Redesigning a minibinder for a Leyella stercorea DUF4468 protein

The starting design is a 90-residue minibinder that lays its second helix across the target, a DUF4468 domain-containing protein from Leyella stercorea.

Target: MKKVLMFMAIMIAVVVQAKAQTDFTGFTISADGHYRATDGKDYIIYPFKGKSAKEIYSLICSNVSKVYNSPQSVMSTVENASVAIHAFADDILYQKSYLGIKFFYEGTYNLLIEIKDGRVKINAPSFGMQTGQSETINRTKTAENILSDFFDKKGRLKGNRVIWKPYAEQRINGIYKTLLGLDNTKDANNDW

Starting design: SKLEALKERKKMIKEEEQEAKAATYDEYVALVAAIKKKHGPDSPKSKRLIKKAKKDFNYQMIDVFDEYNKKLDAVNEEIDDEQDAIAAAQ

Predicted structure:
């Protein structure tokens, strides 16, 4: 009972803070196989009003450990200026299910957040060579080929990709939200 | 009609996909059972081999999905083209 009340109070505080900040619109997958902002650009400028570059940098670096078990193995930085991630995920895309079992594509990805006083520039993700290998299977695919294949020759989303596109978008945008301290599953205002 | 023939071909492709998925799944289940029988269900060797079998199963199913997505995309394009042709004739 006390744990539930304390958790609810933390959730309420996080929600109030999220309402005070500009919403993170994130990237969508376009017919050309690239993630793009809603205005078609390959970046998003996100405000951190009243925060110095140093404060923003420290926040982002501290949040890398929430996403990655070994932050130093994936993170490259320029102090107070940028945080870059080069990482692998075995669940980067969601394809189909069979008998309740979900089957995923895997791949490498690159994220880049550039930092200035009061704001960040969030770059569209880029992907390395997507590979799958085992003792009996050796294959290579590129993320660009997979993502552009979501759309038909008229630029319409194919019906069987209706689930895949939002999953792939939420996967990457979710990482960015966590790095920026914008997910509401963590209490960013609790000075813990 | 051409449109009806295309829709029937699409139905056959979907049926073939279901058969391929079922065969791939059955093969995976049989492999896991054989590993457990040969090496014991809880041994470190069984755990390693089952982890590998699951990874192989994932890629095999992805290959089935990719093959049949390609076939379905092709027939859906032909259906779209035929529907456009019918609409243009009206």

Binder residues F57, M61, I62 and F65 gather around target F103, while the first helix reaches target K96 and Y98. Further along the second helix, acidic side chains meet the target's lysines and arginines. Every structure here, and every gain, loss or tie, is computed rather than measured. Each trial is compared with the baseline, the best design so far.

1. Q: What comes of I to L at position 62 and Q to E at position 83? A: Predicted binding is essentially unchanged, so the baseline stays. L62 keeps the isoleucine's contacts with target Q95, F103, F104 and Y105, losing only R139. Neither residue at 83 steadily touches the target.

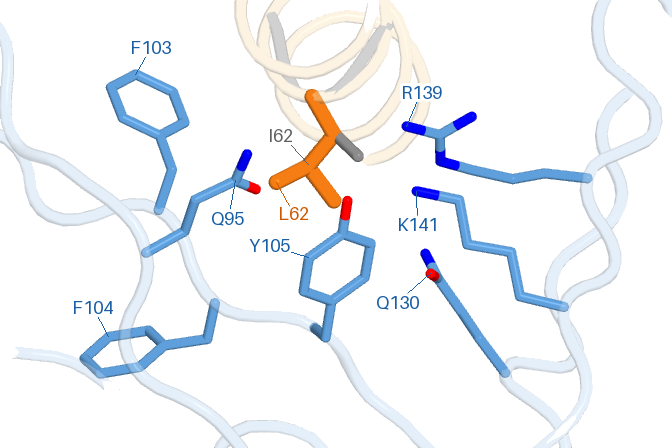
I to L at position 62 near target F103 and Y105, with the old side chain gray, the new orange and target residues blue. Dashes in these pictures mark polar contacts in a single prediction; only those that persist from model to model count as bonds in the text.

2. Q: How do D to T at position 66 and D to V at position 73 fare? A: They bring a large predicted loss, and the binder cannot be placed reliably. D66 had hydrogen-bonded to target Q95 and Y105 and paired with K141, while D73 paired with K158 and R161. Removing both charges probably costs these anchors.

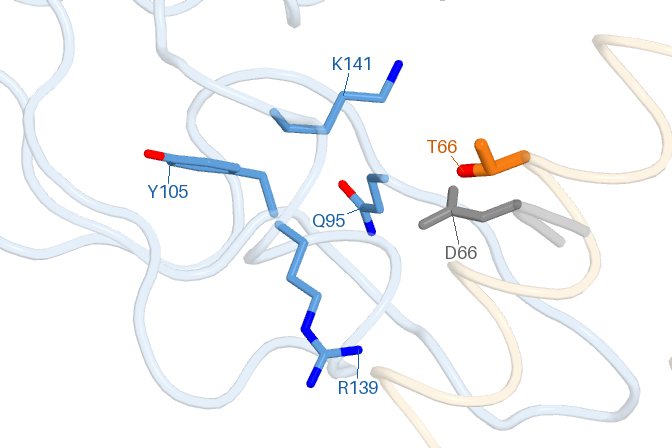
D to T at position 66, with target Q95, Y105, R139 and K141.

3. Q: What about E to R at position 17 and F to R at position 65? A: The variant falls far behind in the prediction, leaving its pose uncertain. E17 had formed a salt bridge with target K96, and F65 lay against Q95, K96 and F103. Two arginines near that lysine plausibly replace attraction with repulsion.

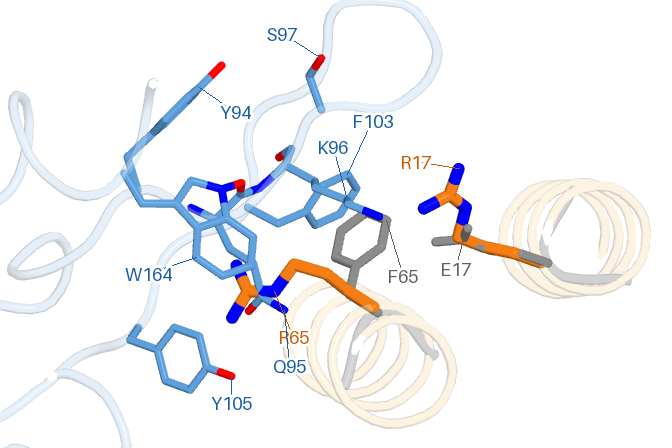
Arginines at 17 and 65, laid onto the earlier design's pose near target K96 and F103.

4. Q: What follows from N to F at position 58 and M to I at position 61? A: Binding is predicted to suffer badly, and no dependable pose emerges. Both original residues touched target F103, and M61 also reached Y98. A bulky ring and a branched side chain may fit poorly here.

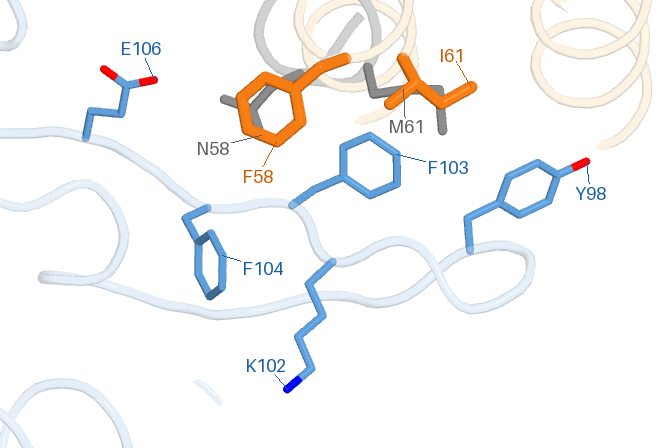
N to F at 58 and M to I at 61, with target Y98 and F103.

5. Q: How about K to E at position 21 and N to R at position 58? A: The pair outperforms in silico and becomes the baseline. E21 still touches target Y98 and adds a salt bridge to K96, which a lysine could not make. R58 retains contact with target F103, while binder N69 loses its hydrogen bond to K96. The new charge pairing may help, though neither mutation is tested alone.

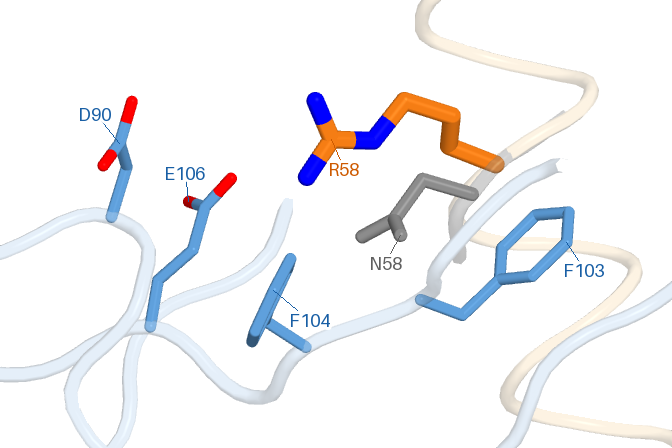
N to R at position 58, with target D90, F103, F104 and E106.

6. Q: Where do E to M at position 21 and F to L at position 65 lead? A: To a predicted loss. M21 stays against target Y98 but cannot form the K96 salt bridge. L65 touches the same target residues as the phenylalanine, though presumably with less surface. A new contact between binder N69 and target W164 is not enough.

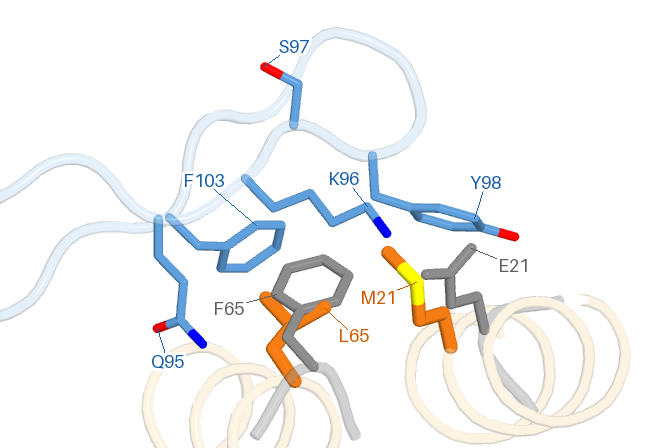
F to L at 65 and E to M at 21, with target K96, Y98 and F103.

7. Q: What happens with M to N at position 61 and D to N at position 66? A: This is expected to be a much weaker binder, with no trustworthy placement. M61 had nestled against target Y98 and F103, rings that probably suit it better than a short polar amide. D66 had hydrogen-bonded to Q95 and Y105, and asparagine removes its charge.

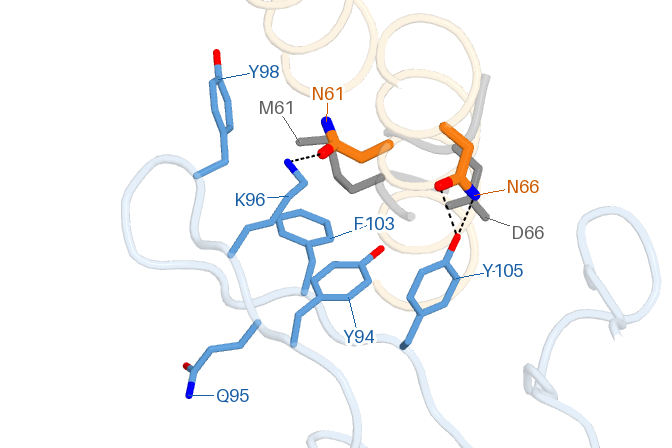
Asparagines at 61 and 66, with target Q95, Y98, F103 and Y105.

8. Q: And D to S at position 63 with D to V at position 80? A: The design underperforms in silico. In this baseline D63 only grazes target I137, and S63 makes no lasting contact. V80 gives up a salt bridge to target R156, which may outweigh relieving the like-charge encounter with D152.

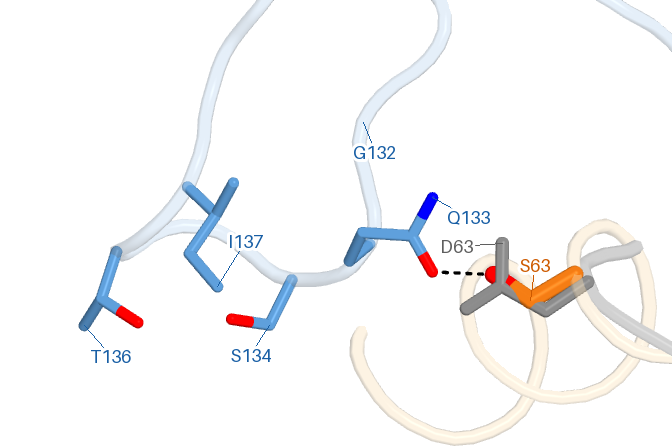
D to S at position 63, with target S134, T136 and I137.

9. Q: What do A to R at position 22 and F to V at position 65 do? A: They are predicted to impair binding severely. Position 22 merely trades a faint contact with target Y98 for one with L99. V65 keeps Q95 but loses K96 and F103, suggesting that valine is too short to span the site.

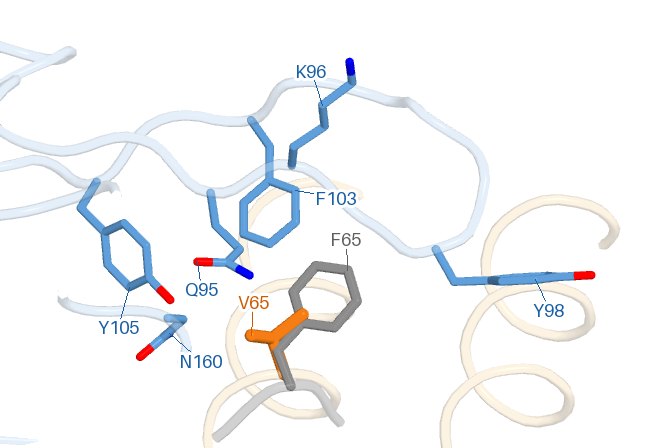
F to V at position 65, with target Q95, K96 and F103.

10. Q: How do I to L at position 62 and Q to E at position 83 fare on the current baseline? A: They give a predicted gain and are carried forward. Here I62 touches only target Q95 and Y105, whereas L62 reaches F103, F104, Y105 and R139. Binder A22 also settles against Y98, while E83 has no steady partner. The same pair tied in trial 1, so its value seems to depend on the residues at 21 and 58.

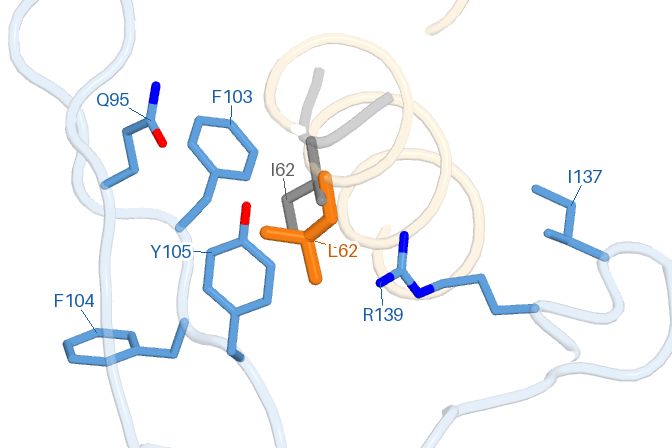
I to L at position 62, with target F103, F104, Y105 and R139.

11. Q: What results from F to D at position 57 and K to E at position 70? A: A large predicted loss. D57 abandons the contact with target F103, and E70, replacing a lysine with no steady partner, only brushes K141. The first helix rearranges its contacts and gains salt bridges to K96, which apparently cannot make up for the missing ring.

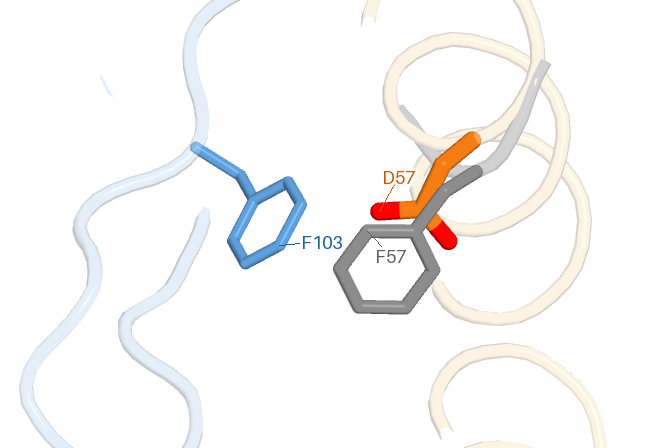
F to D at position 57, with target F103.

12. Q: How about E to M at position 21 and F to R at position 65? A: The pair comes out far behind in the prediction. M21 touches target K96 and Y98 but lacks the hydrogen bond that E21 now makes to the Y98 backbone. R65 loses S97 and F103 and puts positive charge beside K96, a likely penalty.

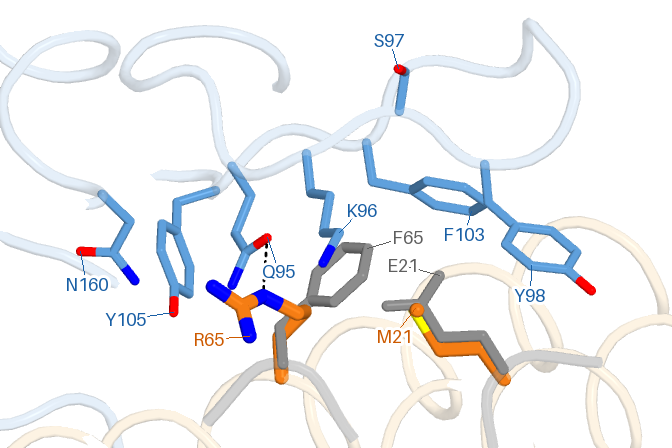
F to R at 65 and E to M at 21, with target K96, Y98 and F103.

13. Q: What is the effect of E to V at position 21 and D to V at position 84? A: Predicted binding drops sharply. V21 still meets target Y98 but loses S97 and the backbone hydrogen bond, while V84 forfeits the salt bridge to K154. Valine can make neither polar interaction, and either loss could matter.

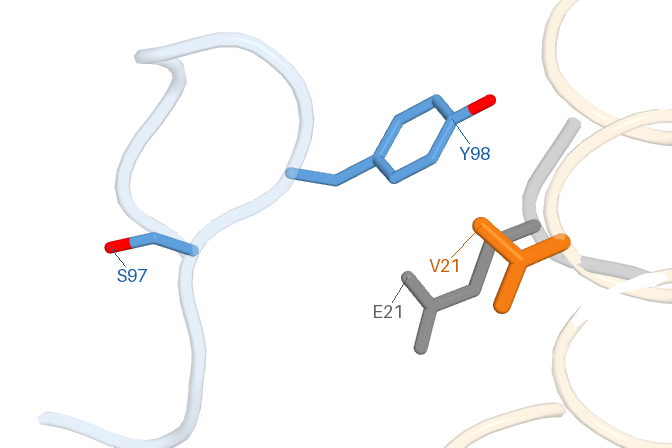
E to V at position 21, with target S97 and Y98.

14. Q: Where do R to Q at position 58 and L to V at position 62 land? A: Behind the baseline in the prediction. R58 had touched target E106 and hydrogen-bonded to the backbones of D90 and F104, and Q58 keeps only the F104 bond. V62 retains just Y105. Both side chains may be too short.

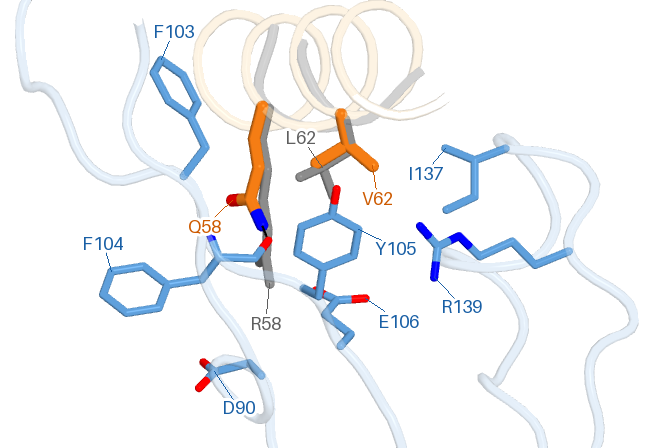
L to V at 62 and R to Q at 58, with target D90, F104 and Y105.

15. Q: What about R to K at position 58, again with L to V at position 62? A: This is expected to be a weaker binder. K58 preserves the charge but loses both backbone hydrogen bonds and only skims target F103. V62 again reaches just Y105. Because both trials include that valine, the cost of replacing arginine remains unclear.

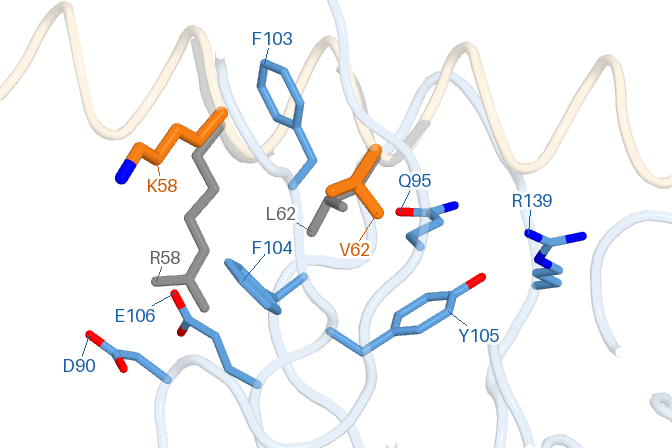
L to V at 62 and R to K at 58, with target D90, F103 and Y105.

The best design comes from trial 10 and carries E21, R58, L62 and E83. It far outperforms the start in silico, with a confidently predicted interface.

Final design: SKLEALKERKKMIKEEEQEAEAATYDEYVALVAAIKKKHGPDSPKSKRLIKKAKKDFRYQMLDVFDEYNKKLDAVNEEIDDEEDAIAAAQ

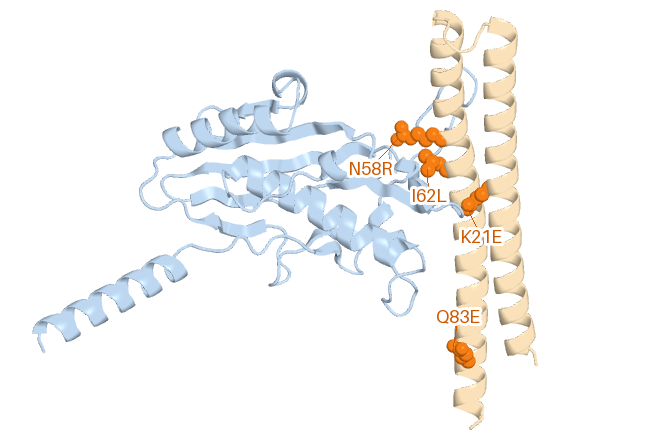
The final complex, target pale blue and binder pale orange, with changed side chains as orange spheres.

The predictions favor a hydrophobic cluster of binder F57, M61, L62 and F65 around target F103. Beside it, they favor glutamate at 21 to meet the K96 to Y98 stretch, and arginine at 58 to reach the D90 and F104 backbones. Binder Y59, never mutated, makes broad contacts around target E106 and I137.

The target's basic side chains appear to want acidic partners: binder D63 and D66 for R139 and K141, D73 for K158 and R161, E77 and D81 for K153, D80 for R156, and D84 for K154.

Mutations came in pairs, so single-position lessons are inferences. Still, the predictions argue against shrinking the hydrophobic cluster or making it polar, placing positive charge beside target K96, and trading salt-bridging aspartates for neutral residues.